Changing a nanobody at the edge strand of an ArsR-family regulator

The target is a DNA-binding transcriptional regulator of the ArsR family, from Micrococcaceae. The binder is a nanobody, a single antibody domain. Residues in both chains are numbered sequentially from the first one shown.

Target: MPERERSELVITDAQAIRAMAHRLRLEVIDELFASQTPATATELAHRFGGTPSAMSYHLRALEKWGFVQRSSGTDGTDQRERRWQATAQSVRVGEGVAASALLGSTLIEIQFGQVLDRINAAMRQVNLVGEKGSPSMFISTTKLKLSESQRKLFAEDYQTLVDKYRQLGEDSDQQASYLHTVFVPDDPGEVSTEDSPS

Starting binder: QVQLQESGGGLVQAGGSLRLSCAASGNTSSINIMGWYRQAPGKERELVAGINSGGILQYADSVKGRFTISRDNAKNTVYLQMNSLKPEDTAVYYCAVGRSSGMNSPSYYDYWGQGTQVTVSS

Computed backbone of the complex, before any changes:
């Protein structure tokens, strides 16, 4: 029986960020981490596009970096029948150097493209079957006036809230929802509580 | 062969901090993953934290936000900074290293230290 402690991956290297900056790789990460259910390259290609061989290539690239792993022992005669699973329950980009590398990659552009695609698909579903037949969706924009220390506390509270609901939904067969959150400063030039070196 | 030397364990009050170190020596050129596992009496050895050469860190949910793993490749040394310690963190902590890219199972680690006791009093 595999011993899998509940855990989180933290990405701190620019090359790892660049390795995940691909549409199919992000879809696979989102799916496998959310479901915690092993899947084959063929199943993933059917859901997210590409051929099974192209998906196998992406899965092996993700395996090299430690995002995914083979779930079964020695079934090994057909790569498309091999099952792949997440190596952890959650993944995030670490602070500092990794944030700088994120700004220099296509990852942000791919992620926001996916957000727009998901919004458009939800709106098409509402148009086809009406609001009662569609999953709930909301979009919110709020301006928060926080000190630097309050921004850090907000980020911690937010992560705690998300972790609570992620754990509650684990092993559920409920329909998944994507949560996309962006928290950015309104005025990046202001240093409210620290002296600048002169 | 690889030899592992752990240090930094001990007795600490709840809310306190400890820093564990583990130096690897010998034939270290193929080490990819370095990590910490712990085992409390009557329990299975469980992941605490791991780090691979690709800059991917892995933390058990029970310690994320409180523990930080880091490595010094020049010294072949892995560190575990443990803050905000709780009585449930009491265990023997084992350093481990391996050639695998995965970190989330004891079977991925080729060499293990002898362990160091961490005791957190309430």
């Amino acid at each position: 029986m595999p011993e899998r402690e509940r855990s989180e991956l933290v990405i701190t290297d620019a090359q790892a960020i660049r390795a995940m900056a691909h549409r199919l790789r992000l879809e696979v990460i989102d799916e496998l981490f959310a479901s915690q259910t092993p899947a084959t390259a063929t199943e993933l290609a059917h859901r997210f596009g590409g051929t099974p061989s192209a998906m196998s290539y992406h899965l092996r690239a993700l395996e090299k970096w430690g995002f995914v792993q083979r779930s079964s022992g020695t079934d090994g005669t057909d790569q498309r029948e091999r099952r792949w699973q997440a190596t952890a329950q959650s993944v995030r980009v670490g602070e500092g150097v990794a944030a700088s590398a994120l700004l220099g990659s296509t990852l942000i552009e791919i992620q926001f493209g996916q957000v727009l695609d998901r919004i458009n698909a939800a709106m098409r579903q509402v148009n086809l079957v009406g609001e009662k037949g569609s999953p709930s969706m909301f979009i919110s924009t709020t301006k928060l006036k926080l000190s630097e220390s309050q921004r850090k506390l907000f980020a911690e509270d937010y992560q705690t809230l998300v972790d609570k609901y992620r754990q509650l939904g684990e092993d559920s067969d409920q329909q998944a929802s994507y949560l996309h959150t962006v928290f950015v400063p309104d005025d990046p030039g202001e240093v409210s509580t620290e002296d600048s070196p002169s | 062969q690889v030899q592992l030397q752990e240090s930094g364990g001990g007795l600490v009050q709840a809310g306190g901090s400890l820093r564990l170190s583990c130096a690897a020596s010998g034939n270290t050129s193929s080490i990819n993953i370095m990590g910490w596992y712990r085992q409390a009496p009557g329990k299975e050895r469980e992941l605490v934290a791991g780090i691979n050469s690709g800059g991917i860190l892995q933390y058990a949910d029970s310690v994320k936000g409180r523990f930080t793993i880091s490595r010094d490749n020049a010294k072949n040394t892995v560190y575990l900074q443990m803050n905000s310690l709780k009585p449930e963190d009491t265990a023997v902590y084992y350093c481990a290293v391996g050639r695998s890219s995965g970190m989330n199972s004891p079977s991925y680690y080729d060499y293990w230290g002898q362990g160091t006791q961490v005791t957190v009093s309430s």

Structures and binding effects alike are computed, the effects by scoring modelled interfaces; nothing here is measured.

The site centers on a target strand, S7 to I11, with loop residues E5, R6, T12 and D13 at its ends. Beside it lie E63, K64 and W65, the loop residues G66 and F67, the strand residues V68 and Q69, and T87. In the starting model, the binder's CDR2 runs along the strand: G55, L57 and Y59 pair with it backbone to backbone, I56 rests on L9, I11 and F67, and Q58 reaches S7 and T87. Just past CDR2, binder D61 and K64 form salt bridges with target R6 and E8. From CDR3, N104 and Y108 hydrogen-bond to T87 and Q69. Each trial below alters the best design so far, called the parent.

Trial 1. The change is S101->R, in CDR3. The parent's S101 makes only light contact with target E63, K64 and G66. The variant is far less likely to bind, by the model, and the parent stays. R101 has no reliably placed position, so no new contacts can be read. A likely reason is charge and bulk: arginine is long and positive, and target K64 is positive too.

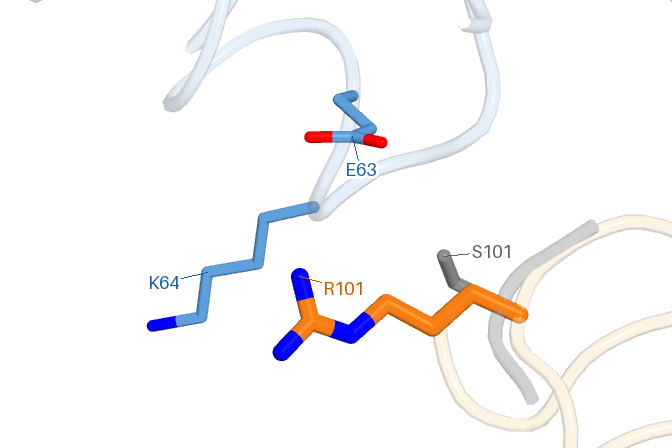
S101->R beside target E63 and K64, with the old side chain gray, the new one orange and the target's residues blue. These views use one predicted model apiece and draw its polar contacts as dashes; a bond that most other predictions lack is treated as absent in the text.

Trial 2. Two CDR2 changes come together, I56->L and Y59->F. I56 rests on target L9, I11 and F67; Y59 pairs with E8 through its backbone and lies against V10. The pair comes out ahead in the prediction and becomes the new parent. L56 now touches L9, G66 and F67, while F59 keeps both of its predecessor's contacts. Both new side chains are nonpolar, which probably suits this greasy surface, but the trial cannot say which change helps.

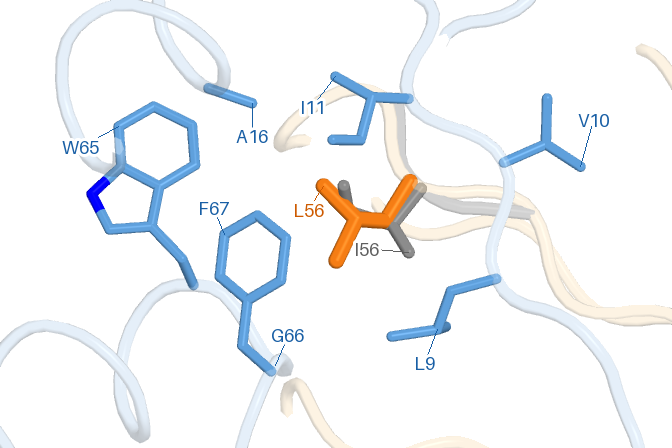
I56->L over target L9, V10, I11, A16, W65, G66 and F67.

Trial 3. Two neighbors in CDR3 change, M103->P and N104->Y. M103 only grazes target L9, whereas N104 hydrogen-bonds to Q69 and to the backbone of T87, and also lies against T87. The double variant is far inferior by the score, so the parent is kept. P103 gains contact with Q69, but Y104 holds no steady contact, and binder K64 loses its salt bridge with E8. Tyrosine is perhaps too large for the place N104 fills, though the two changes are not separated.

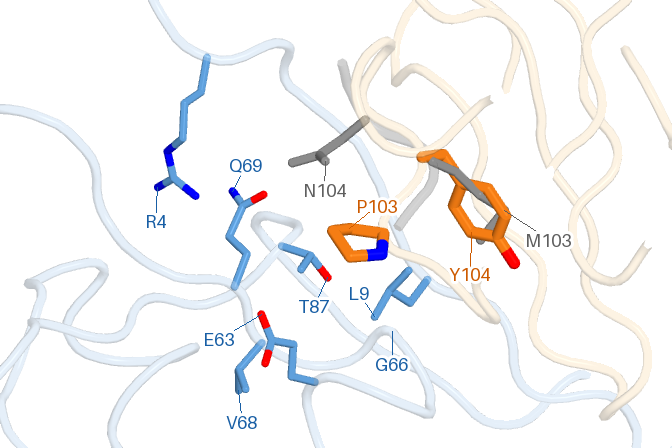
M103->P and N104->Y near target R4, L9, E63, G66, V68, Q69 and T87.

Trial 4. The change is G55->S, in CDR2. G55 uses its backbone to hydrogen-bond with target T12, at the end of the strand. The change is predicted to impair binding badly, and the parent stands. Yet S55 keeps those hydrogen bonds and adds contact with D13, so the contacts do not explain the fall.

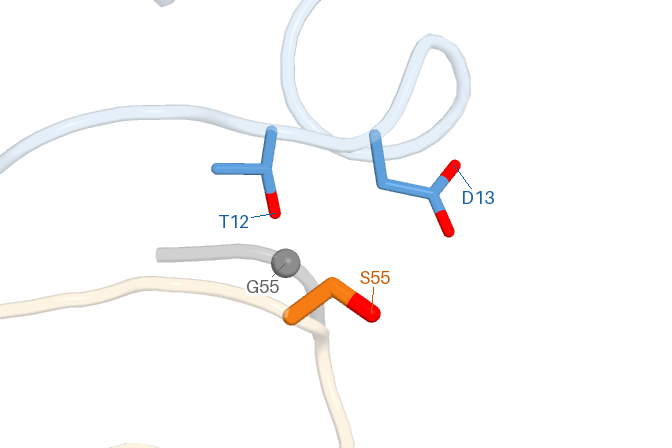
G55->S beside target T12 and D13.

Trial 5. The change is L56->Y, at the CDR2 position that lies over target L9, G66 and F67. By the model, the variant is much less likely to bind; the parent is unchanged. The modelled complex is too uncertain for Y56's contacts to be read. Tyrosine is bulkier than leucine and carries a polar hydroxyl, and either feature may sit poorly here.

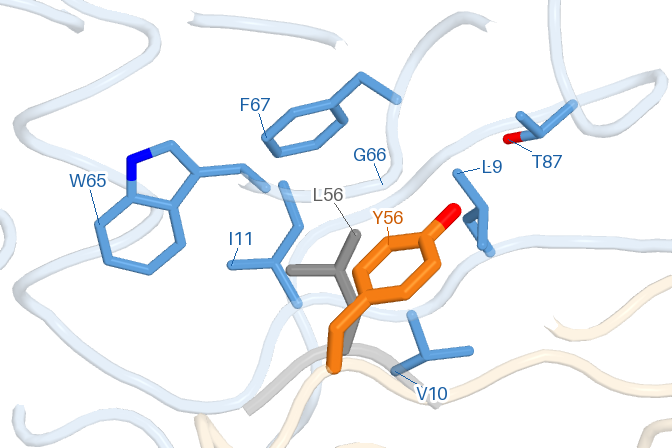
L56->Y, laid onto the earlier design's pose, near target L9, V10, I11, W65, G66, F67 and T87.

Trial 6. The change is L57->W, next along CDR2. L57 pairs with target V10 through its backbone, and its side chain lies against T12. The variant falls far behind in the prediction and is not carried forward. No dependable placement emerges for W57. Tryptophan's much greater size may be hard to fit beside T12 while the strand pairing holds.

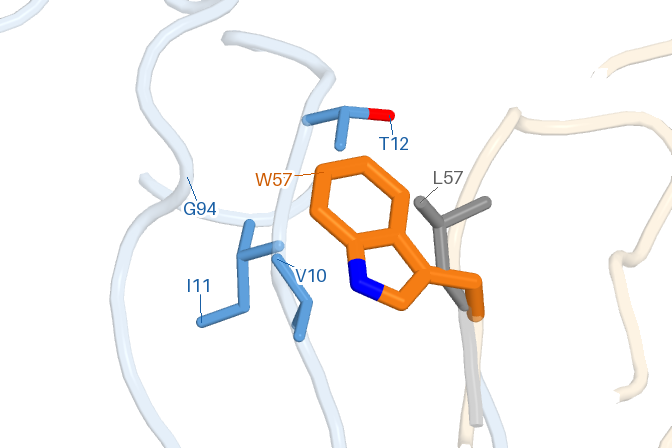
L57->W, laid onto the earlier design's pose, near target V10, I11, T12 and G94.

Trial 7. The change is N104->T, in CDR3. The parent's N104 hydrogen-bonds to target Q69 and the T87 backbone and rests against T87. The result is far inferior by the score, and N104 is retained. T104 cannot be placed with confidence. Threonine is polar but shorter than asparagine and has no amide, so it may not make both hydrogen bonds.

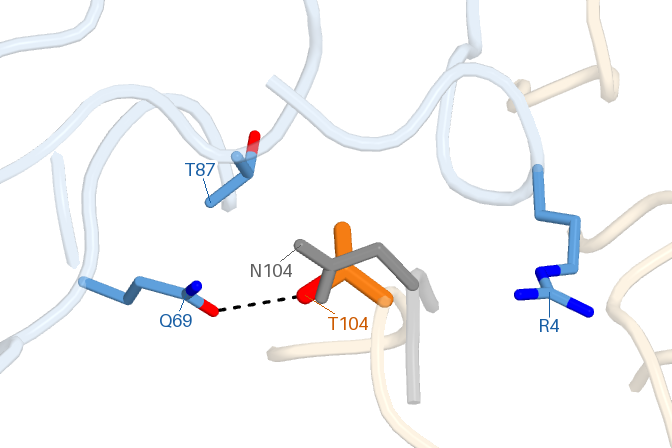
N104->T near target R4, Q69 and T87.

Trial 8. The same position changes again, N104->L, with the same contacts to target Q69 and T87 at stake. Binding is predicted to be strongly impaired, and the parent remains. L104 finds no steady contact. Nearby, M103 moves onto Q69 and T87 and L56 reaches I11, but Y108 loses its hydrogen bond to Q69 and binder K64 its salt bridge with E8. Leucine is close to asparagine in size but cannot hydrogen-bond through its side chain, which probably matters here.

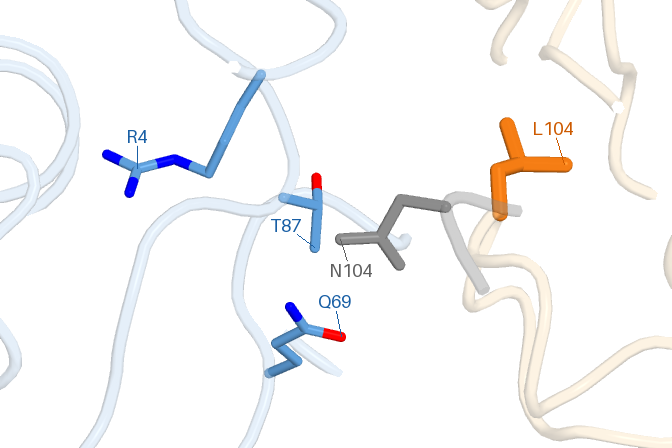
N104->L near target R4, Q69 and T87.

Trial 9. Two CDR3 changes are made at once, N104->D and Y108->L. N104 has the contacts already described; Y108 hydrogen-bonds to target Q69. The double variant is much less likely to bind, by the model, and is set aside. D104 keeps a hydrogen bond to Q69 but loses T87, and L108 makes no steady contact. Binder K64 also loses a salt bridge with target D163. Leucine cannot replace tyrosine's hydrogen bond, a plausible part of the loss, but the shares of the two changes are unknown.

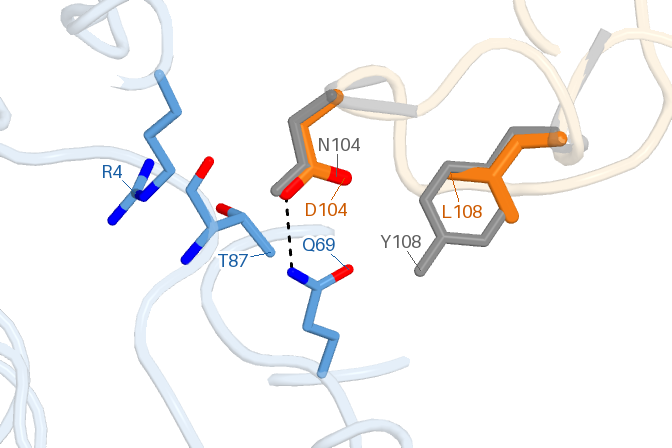
N104->D and Y108->L near target R4, Q69 and T87.

Trial 10. The change is G102->P, in CDR3, where G102 has no steady contact with the target. The variant is superior by the score and becomes the new parent. P102 lightly touches target E63, G66, V68 and T87. Elsewhere, binder S62 gains a hydrogen bond to E5, while binder K64 loses its salt bridge with D163. Proline is stiffer than glycine, so it may help hold the loop in a binding shape.

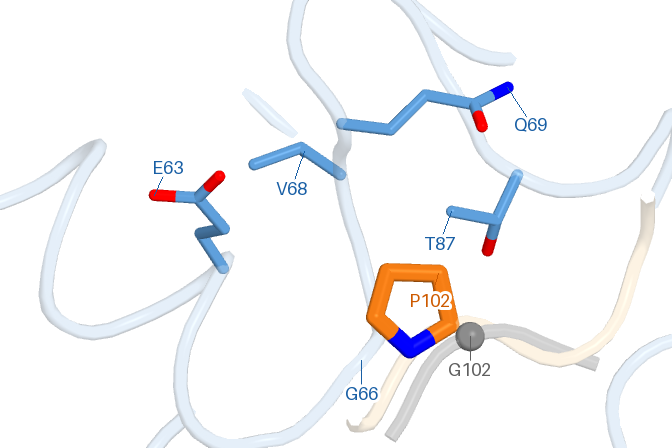
G102->P near target E63, G66, V68, Q69 and T87.

Trial 11. The change is Q58->M, in CDR2. Q58 hydrogen-bonds to target S7 and to the backbone of T87, and lies against S7 and L9. The prediction barely moves: the variant scores about the same, and the parent, with Q58, is kept. M58 gives up the hydrogen bonds but rests on S7, L9 and T87. Its nonpolar contact may roughly make up for the lost polar ones.

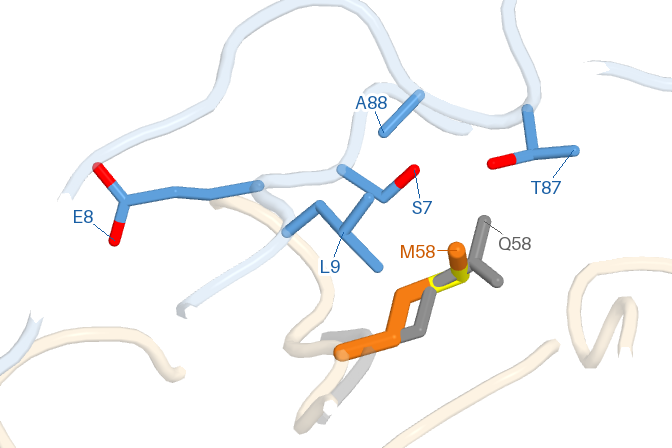
Q58->M near target S7, E8, L9, T87 and A88.

Trial 12. The change is L56->F. In the current parent, L56 lies over target L9, I11, G66 and F67. The variant comes out far behind in the prediction, and leucine stays. F56 has no trustworthy placement. Phenylalanine is nonpolar, so polarity cannot be the fault here; as with tyrosine in trial 5, the large aromatic ring may simply fit badly.

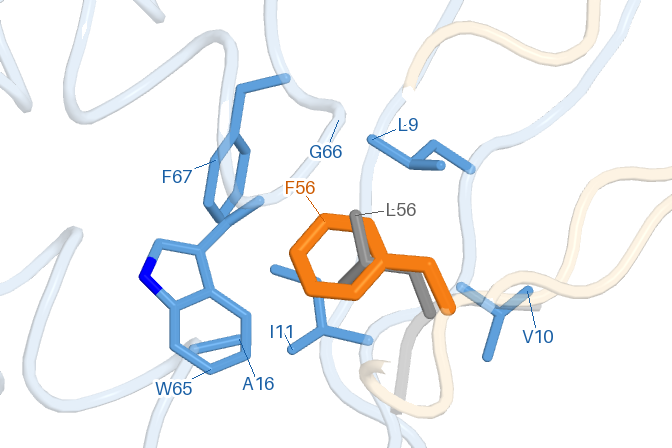
L56->F near target L9, V10, I11, A16, W65, G66 and F67.

Trial 13. The change is Y108->I, in CDR3, where Y108 hydrogen-bonds to target Q69. The variant is predicted to bind far less well, and the parent is unchanged. I108's contacts cannot be read with confidence. Like leucine in trial 9, isoleucine has neither the ring nor the hydroxyl of tyrosine, so the hydrogen bond cannot be kept.

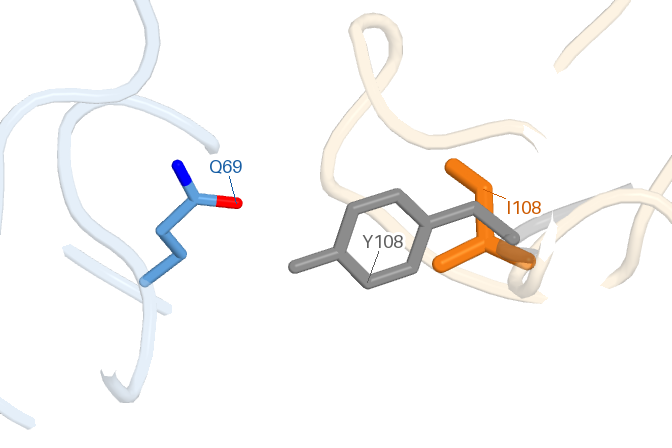
Y108->I, laid onto the earlier design's pose, beside target Q69.

Trial 14. The change is S101->G, in CDR3. In the current parent, the side chain of S101 hydrogen-bonds to the backbone of target K64. The variant is more likely to bind, by the model, and becomes the new parent. G101 pairs with K64 backbone to backbone; S100 now rests on K64, and P102 on E63 and Q69. Y108 loses its hydrogen bond to Q69. With no side chain in the way, glycine may let the loop come closer to the target.

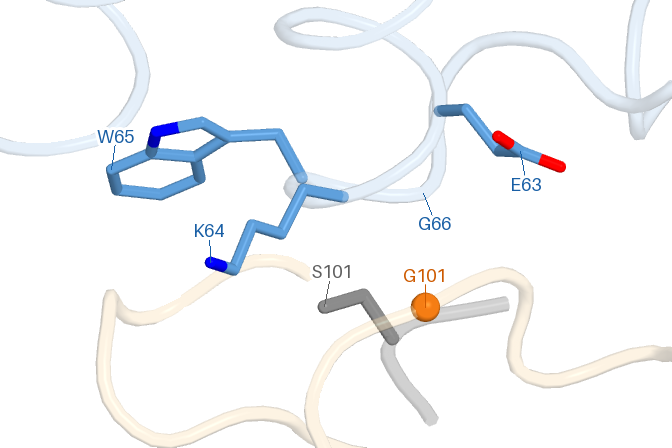
S101->G near target E63, K64, W65 and G66.

Trial 15. Two CDR2 changes come together, N52->T and F59->Q. The side chain of N52 hydrogen-bonds to the backbone of target W65; F59 pairs with E8 and lies against V10. The double variant is far inferior by the score, and the parent holds. T52 keeps the W65 bond and adds contact with G66, but Q59 has no steady contact. The binder shifts: N32 and S53 gain hydrogen bonds to the K64 backbone, while Q58 loses S7, L9 and T87. Polar glutamine is probably a poor match for V10, though the trial does not isolate it.

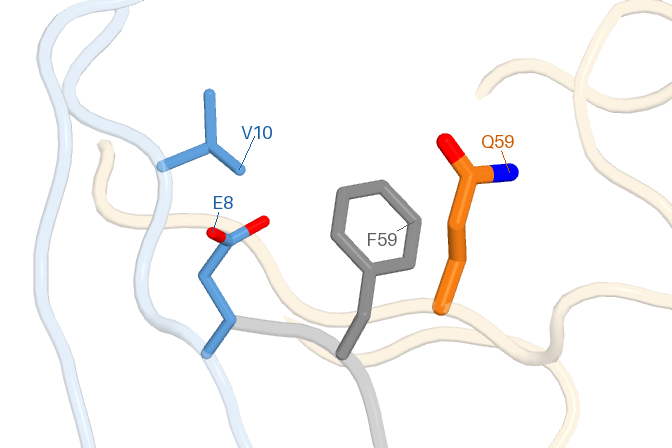
F59->Q beside target E8 and V10.

The best design overall is the parent from trial 14, carrying I56->L, Y59->F, S101->G and G102->P. It is predicted to be far superior to the starting binder, with a confidently modelled interface. Whether it really binds is unknown.

Final binder: QVQLQESGGGLVQAGGSLRLSCAASGNTSSINIMGWYRQAPGKERELVAGINSGGLLQFADSVKGRFTISRDNAKNTVYLQMNSLKPEDTAVYYCAVGRSGPMNSPSYYDYWGQGTQVTVSS

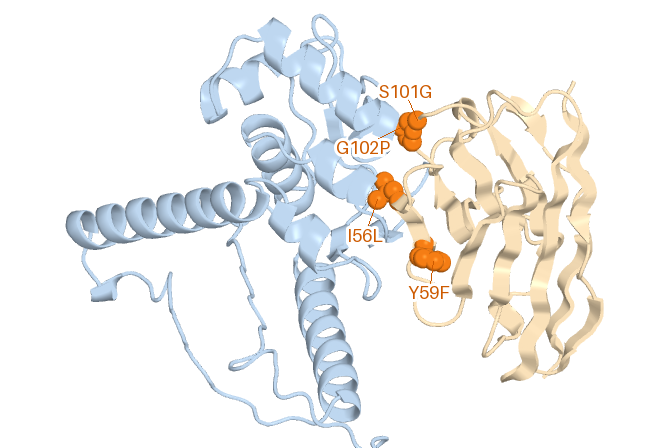
The whole final complex, target pale blue and binder pale orange, with the side chains that differ from the start as orange spheres.

What this target wants from a binder, as far as the predictions go, is a CDR2 that lies along the S7 to I11 strand and a CDR3 that reaches Q69, T87 and the E63 to K64 stretch. At position 56 they favor a compact nonpolar side chain, leucine or isoleucine, and disfavor the aromatic rings of tyrosine and phenylalanine. Position 55 should stay glycine rather than serine, for reasons the contacts do not show, and 57 should stay leucine rather than tryptophan. Position 58 accepts either glutamine or methionine. Position 59 seems to want an aromatic residue against V10, but its changes were only tried in pairs.

In CDR3, asparagine at 104 is favored over threonine and leucine, and probably over tyrosine and aspartate, which were tried only alongside other changes. Tyrosine at 108 is favored over isoleucine, and probably over leucine. Position 101 favors glycine, then serine, and disfavors arginine; 102 favors proline over glycine. Binder D61 and K64 form salt bridges with target R6 and E8 in the final model. They were never varied, so keeping them is a cautious choice rather than a tested one.